Student: The target is a zinc finger DksA/TraR C4-type domain-containing protein from Actinomycetes.

Its sequence is: MRTGRAEVMPGMSDSSDDAAFSSAEREAIRERLAAERAETSARIAALNREFEAIVASHALVAVDDEHDPEGSSTAFERAHTAALLTQARDHLIALDEALERLDRGGYGRCAVCGEPIPAERLEARPTATTCVRCATAHPR

The starting minibinder is: MSEEFRKLVEVYESKEELLEDLKEAVEYVEKNGLESNSEEQQPYYPLYKKSYAELEEELKREQ

Structure prediction before any mutation:
């Protein structure tokens, strides 16, 4: 490692990404992310149990669907529960990644352009990794 | 194959069970109209229809 890192100009060497958020702000963000993570984790567990219960009911109906005269309501419940489960799992991953960025630095910075993500966007989407511009950009 | 489709397969752990459910869900809407689903479920119909088409094609190629 280069021991000459002290070559940075004195008094201006505080280029930490922490400057975007105070310690109090980072702690508030961490607390919010952790709370959403706990909610999402509980939701995943509940959705998993629901899906398994619907599958078990389907397996008991051998050749007909009198148990469910609509037929499609069971199939709809299973497919809808599965879709909700995939979304909740994706959200949990995004929450874990946001917590990692908060700890290591880089939280609140656009992964594409490097500019700060607007505070209003982070308030609405605390897991956002891109600014609005980069999130909507589509190459042609 | 769409990423959303792959995730559904992972939850079901059976492409054949997923196909059966998607077929029934799509046929129900085609028979009864999309409004027969709850407001929460209605936005998922395009995903089910797309996934059914993709899965049907995939299983035909595997035959």
């Amino acid at each position: 490692m280069r021991t000459g890192r002290a070559e940075v100009m004195p008094g201006m060497s505080d280029s930490s990404d922490d400057a975007a958020f105070s310690s109090a702000e980072r702690e508030a963000i961490r607390e919010r992310l952790a709370a959403e993570r706990a909610e999402t984790s509980a939701r995943i567990a509940a959705l998993n149990r629901e899906f398994e219960a619907i599958v078990a009911s389907h397996a008991l109906v051998a050749v007909d669907d009198e148990h469910d005269p609509e037929g499609s309501s069971t199939a709809f419940e299973r497919a809808h529960t599965a879709a909700l489960l995939t979304q909740a799992r994706d959200h949990l991953i995004a929450l874990d990644e946001a917590l990692e960025r908060l700890d290591r630095g880089g939280y609140g910075r656009c992964a594409v352009c490097g500019e700060p993500i607007p505070a209003e966007r982070l308030e609405a989407r605390p897991t956002a990794t891109t600014c609005v511009r980069c999130a909507t950009a589509h190459p042609r | 194959m769409s990423e959303e489709f792959r995730k559904l397969v992972e939850v079901y752990e059976s492409k054949e069970e997923l196909l059966e459910d998607l077929k029934e869900a799509v046929e129900y809407v085609e028979k009864n109209g999309l409004e027969s689903n709850s407001e929460e479920q209605q936005p998922y119909y395009p995903l089910y229809k797309k996934s059914y088409a993709e899965l049907e094609e995939e299983l035909k190629r595997e035959q």

Tutor: All structures and outcomes here come from computed predictions, and none reflects a measured affinity.

Student: How does the binder mutant Y12L/D21F compare with the start?

Tutor: Predicted binding is far weaker. In the starting binder, Tyr12 on helix 1 lies against the target's Phe51, Arg78 and Ala82 and hydrogen-bonds to the backbone of Ala79. Binder Asp21, on helix 2, touches target Ala75 and forms a salt bridge with Arg78. The mutant cannot be placed reliably on the target. Neither new side chain can make those polar links, but the pair doesn't show which loss matters more.

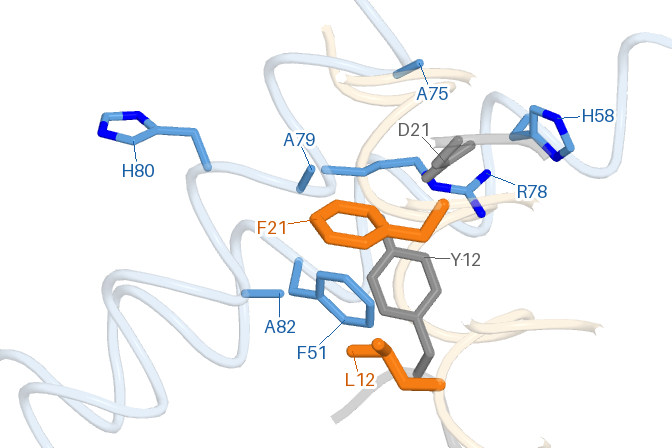
Y12L/D21F laid onto the starting pose, with old side chains in gray, new ones in orange and target residues, including Phe51, Arg78 and Ala79, in blue. Throughout, dashed lines are the polar contacts of just the one model drawn; the text goes by what most predictions agree on, which may be fewer bonds.

Student: What about E24T?

Tutor: It scores about level with the start, which remains the baseline. Binder Glu24, on helix 2, rests against target Ala75. Threonine keeps that contact and also reaches Ser72, so the negative charge here seems dispensable.

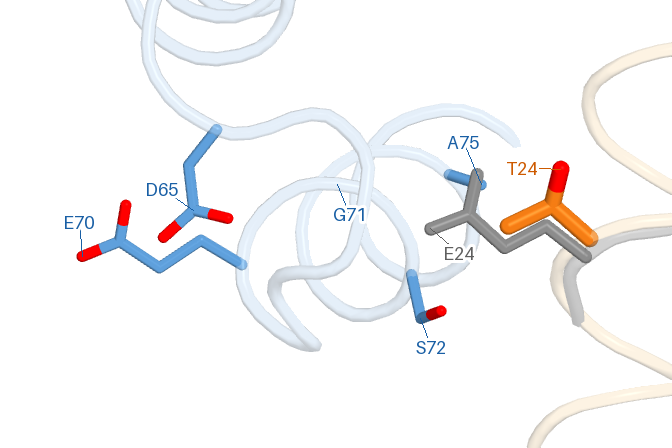
E24T beside target Ser72 and Ala75.

Student: And A25F, next door?

Tutor: That swap is expected to hurt. Both alanine and phenylalanine meet target Phe76, but in the mutant the binder's Asp21 no longer packs against target Arg78. The bulky ring may shift how helix 2 sits.

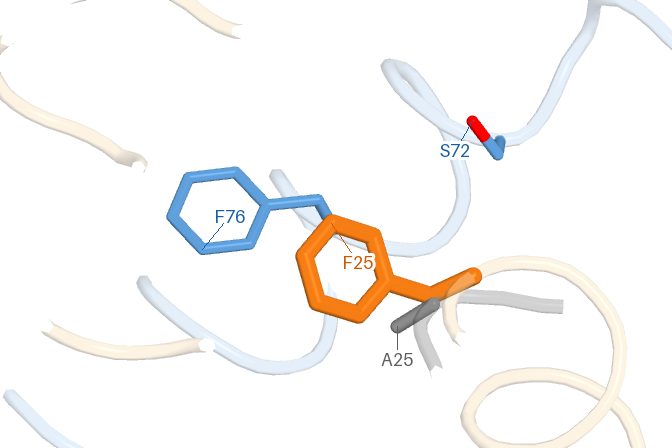
A25F with target Ser72 and Phe76.

Student: What does N37W do?

Tutor: It scores far below the baseline. Binder Asn37 sits in the loop between helices 2 and 3, touching target Phe76. With tryptophan, no dependable bound arrangement emerges. A plausible reading is that the spot has too little room for so large a ring system.

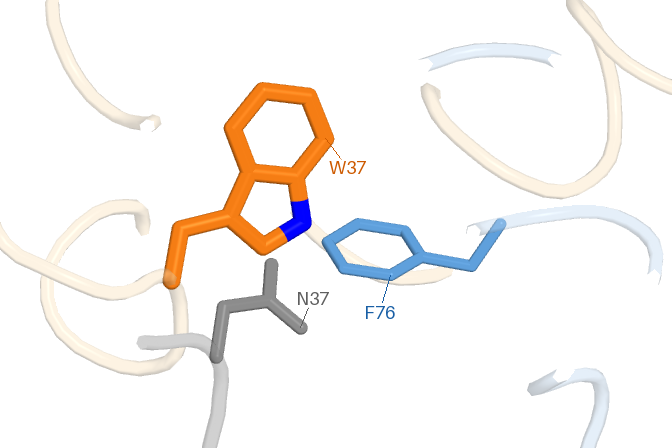
N37W and target Phe76.

Student: How does V11A fare?

Tutor: Predicted binding is much weaker. The binder's Val11, on helix 1, nestles into a hydrophobic patch of target Phe51, Ala82 and Leu85, whereas the mutant's placement is uncertain. Alanine is probably too short to cover that patch.

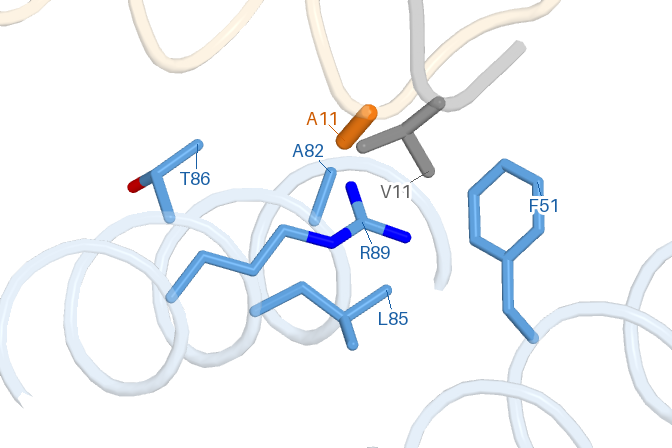
V11A near target Phe51, Ala82 and Leu85.

Student: What happens with K7S/E24L?

Tutor: The pair scores below the baseline. Binder Lys7, on helix 1, lies along target Thr86 and forms a salt bridge with Asp90. Serine keeps only the Thr86 contact, while leucine at binder position 24 touches target Ala75 as glutamate does. The lost charge pair is the likelier cause, though the swaps aren't separated here.

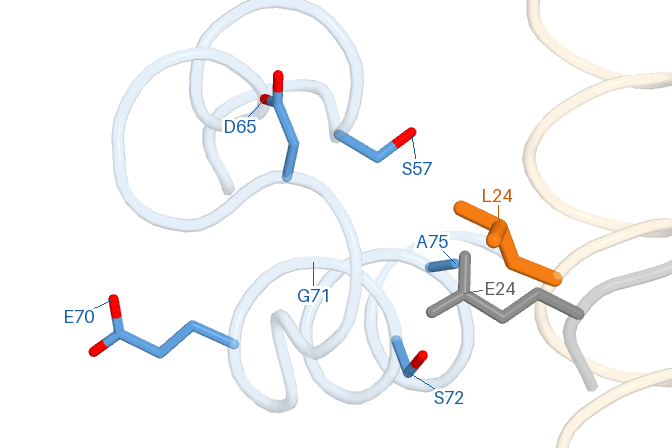
The E24L swap, with target Ser72 and Ala75 among the residues drawn.

Student: What about Y12M?

Tutor: It is expected to hurt badly. Where tyrosine packs against target Phe51 and bonds to the Ala79 backbone, methionine leaves the model without a convincing complex. It is hydrophobic but has neither the flat ring nor the hydroxyl, which suggests that greasy bulk alone is insufficient.

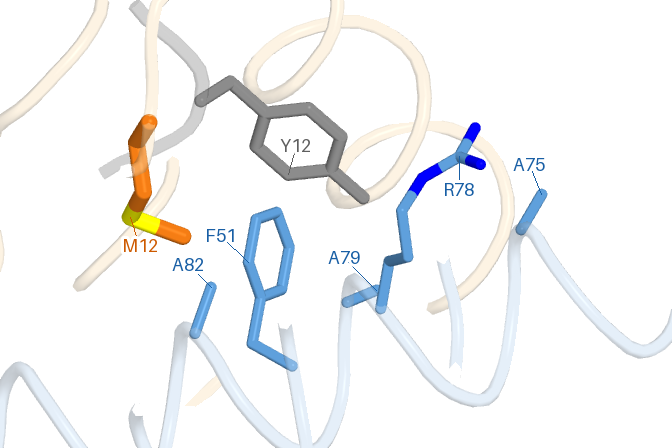
Y12M among target Phe51, Arg78, Ala79 and Ala82.

Student: And K7T?

Tutor: This mutant falls far below the baseline. Its position on the target is too uncertain to read contacts from. Threonine, like serine, cannot replace lysine's salt bridge to target Asp90, so both results point to the value of that charge. The contacts don't explain why this drop is larger.

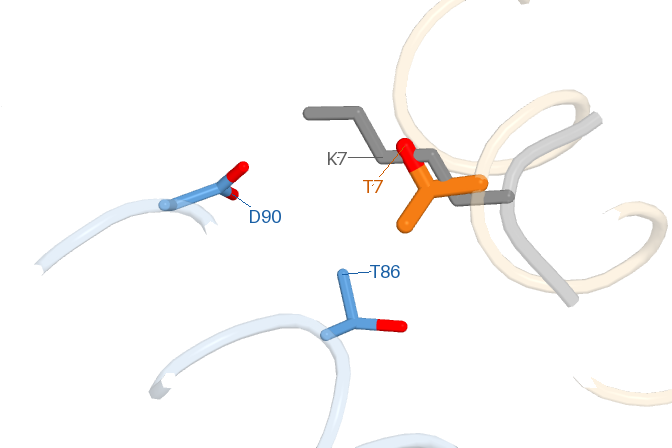
K7T with target Thr86 and Asp90.

Student: How does Y12F score?

Tutor: Far below the baseline. Phenylalanine retains the ring and lacks only the hydroxyl, yet the binder no longer docks reliably. That implicates the hydrogen bond from binder Tyr12 to the backbone of target Ala79.

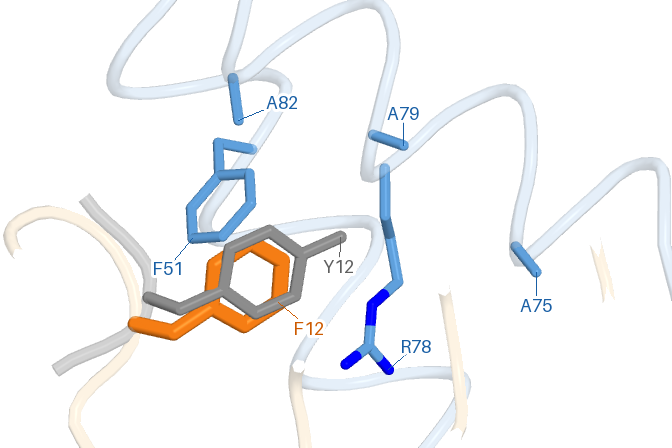
Y12F laid onto the baseline pose, near target Phe51, Ala79 and Ala82.

Student: What does N37V do?

Tutor: Predicted binding is stronger, and this mutant becomes the baseline. Valine touches target Phe76 just as asparagine does. A compact nonpolar side chain probably suits that aromatic ring better than a polar amide, while avoiding the bulk of tryptophan.

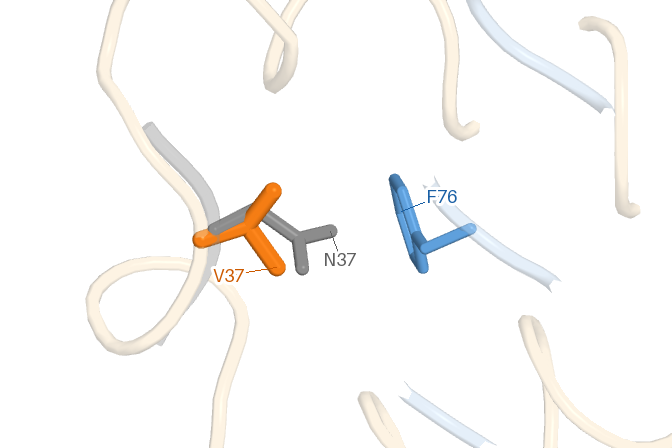
N37V beside target Phe76.

Student: With Val37 in place, what about D21M?

Tutor: Predicted binding drops sharply. Binder Asp21 touches target Ala75 and pairs with the positive Arg78. Methionine is uncharged, and the mutant has no trustworthy pose. Together with the earlier mutant containing D21F, this suggests that hydrophobic packing cannot stand in for the salt bridge.

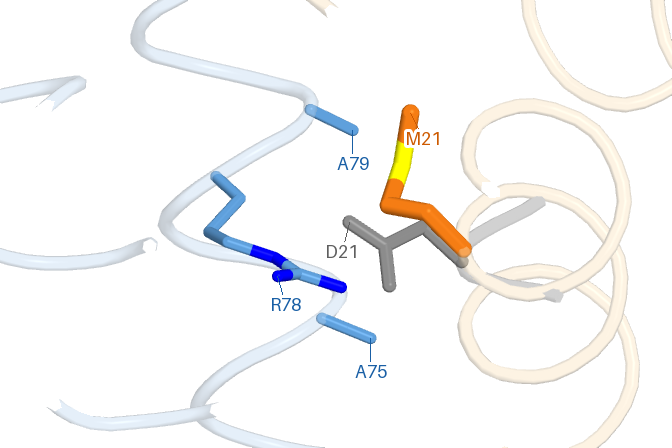
D21M laid onto the baseline pose, with target Ala75, Arg78 and Ala79.

Student: How does Y48F fare?

Tutor: It scores above the baseline and is carried forward with N37V. Binder Tyr48, on helix 3, contacts target Phe76 and Ala79 and hydrogen-bonds to the backbone of His80. Phenylalanine gives up that bond but packs against Phe76, Ala79, His80 and Ala83. Elsewhere, binder Tyr28 gains contact with target Ser73, and binder Tyr45 with target Phe76.

The ring may settle more snugly without its hydroxyl. The same chemical change is expected to hurt at binder position 12, so a hydrogen bond's worth depends on its surroundings.

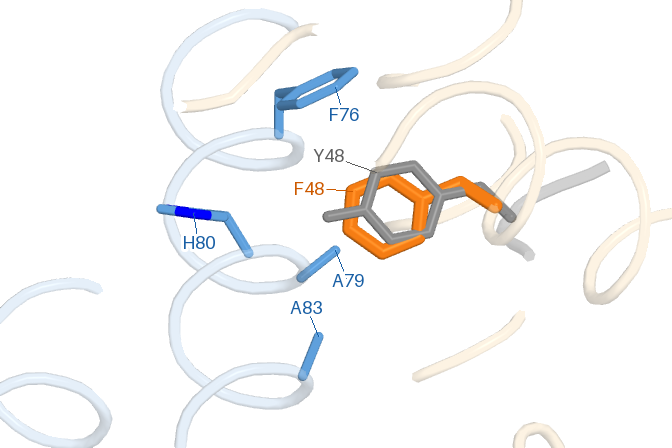
Y48F among target Phe76, Ala79, His80 and Ala83.

Student: And L19K?

Tutor: Predicted binding is essentially unchanged, so the baseline keeps Leu19. Neither leucine nor lysine at this helix 2 position makes lasting contact with the target, which fits the lack of effect.

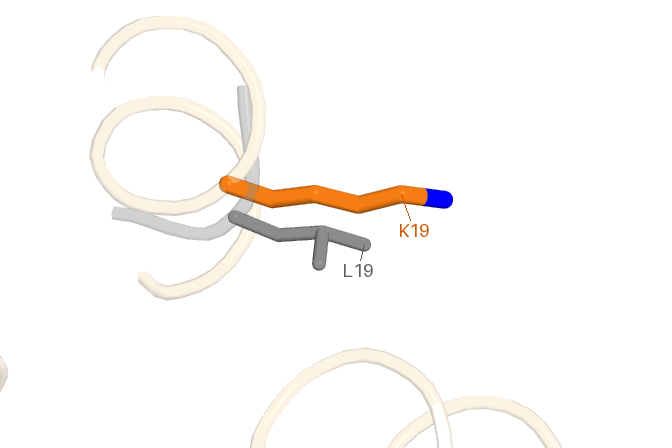
L19K, with no target residue near enough to draw.

Student: What happens with F5T/E58A?

Tutor: The pair is expected to help, and both swaps join the baseline. Binder positions 5, on helix 1, and 58, on helix 3, have no consistent contact with the target before or after. Elsewhere, binder Tyr28 loses a contact with target Pro69. These contacts don't explain the gain, and neither swap can be credited alone.

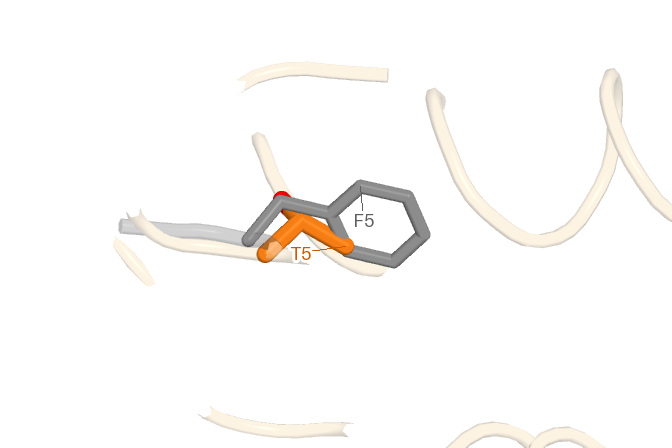
The F5T swap, with no target residue within drawing range.

Student: What about V11K?

Tutor: Predicted binding is weaker, so the binder keeps Val11. Lysine still lies against target Phe51, Ala82 and Leu85, and adds a hydrogen bond to Asn48. Its carbon chain may supply packing that alanine cannot, but placing a charge by this hydrophobic patch probably costs more than the new bond returns.

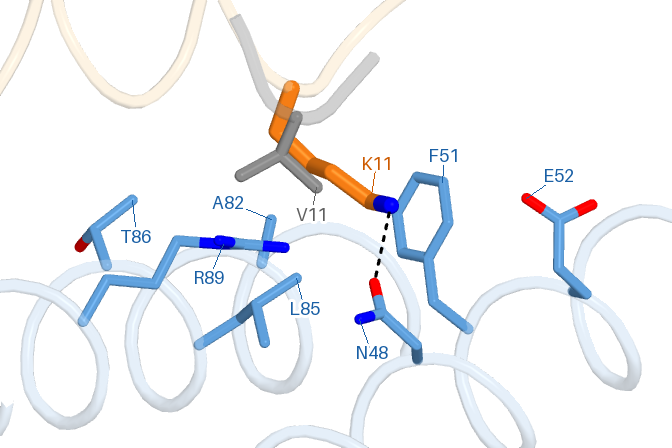
V11K with target Asn48, Phe51, Ala82 and Leu85.

Student: How does Y12L/Q41D score?

Tutor: It lands far below the baseline. Before the swaps, binder Tyr12 touches target Phe51 and Ala82 and bonds to Ala79, while Gln41 in the binder's loop meets target Phe76 and His80. Afterward, the model finds no settled complex. The missing hydroxyl fits every other mutant at position 12, so the effect of Q41D itself remains unknown.

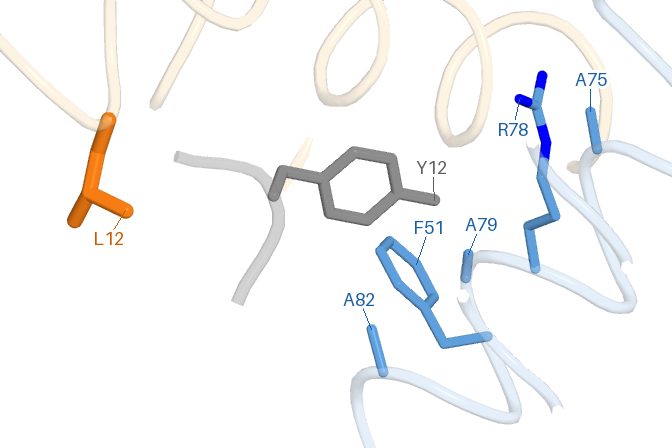
The Y12L swap laid onto the baseline pose, near target Phe51, Ala79 and Ala82.

Student: Which design is best overall?

Tutor: The one carrying F5T/N37V/Y48F/E58A, which scores far above the start and has a confidently predicted interface.

Its sequence is: MSEETRKLVEVYESKEELLEDLKEAVEYVEKNGLESVSEEQQPYYPLFKKSYAELEEALKREQ

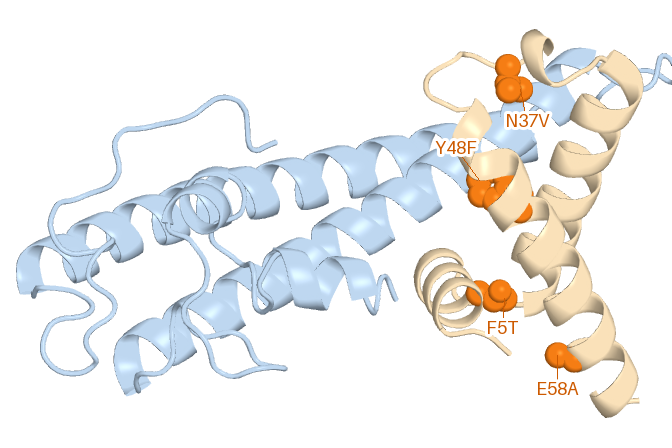
The whole final complex, with the target in pale blue, the binder in pale orange and side chains that differ from the start as orange spheres.

Student: So what does this target want from a binder?

Tutor: The predictions favor close nonpolar packing along its helical surface, supported by specific polar links. On the binder, they favor a positive Lys7 opposite target Asp90, a negative Asp21 opposite target Arg78, and Tyr12 with its hydroxyl reaching the target's Ala79 backbone. Binder Val11 suits the hydrophobic patch of target Phe51, Ala82 and Leu85.

Around target Phe76, the predictions prefer a binder with a small Ala25, a compact hydrophobic Val37 and the plain aromatic ring of Phe48. Binder position 24 tolerates threonine and position 19 tolerates lysine, while Thr5 and Ala58 are favored together for reasons that are unclear.

The swaps to avoid, as expected to hurt, are those that remove either salt bridge, replace binder Tyr12, shrink or charge position 11, or put large rings at positions 25 and 37.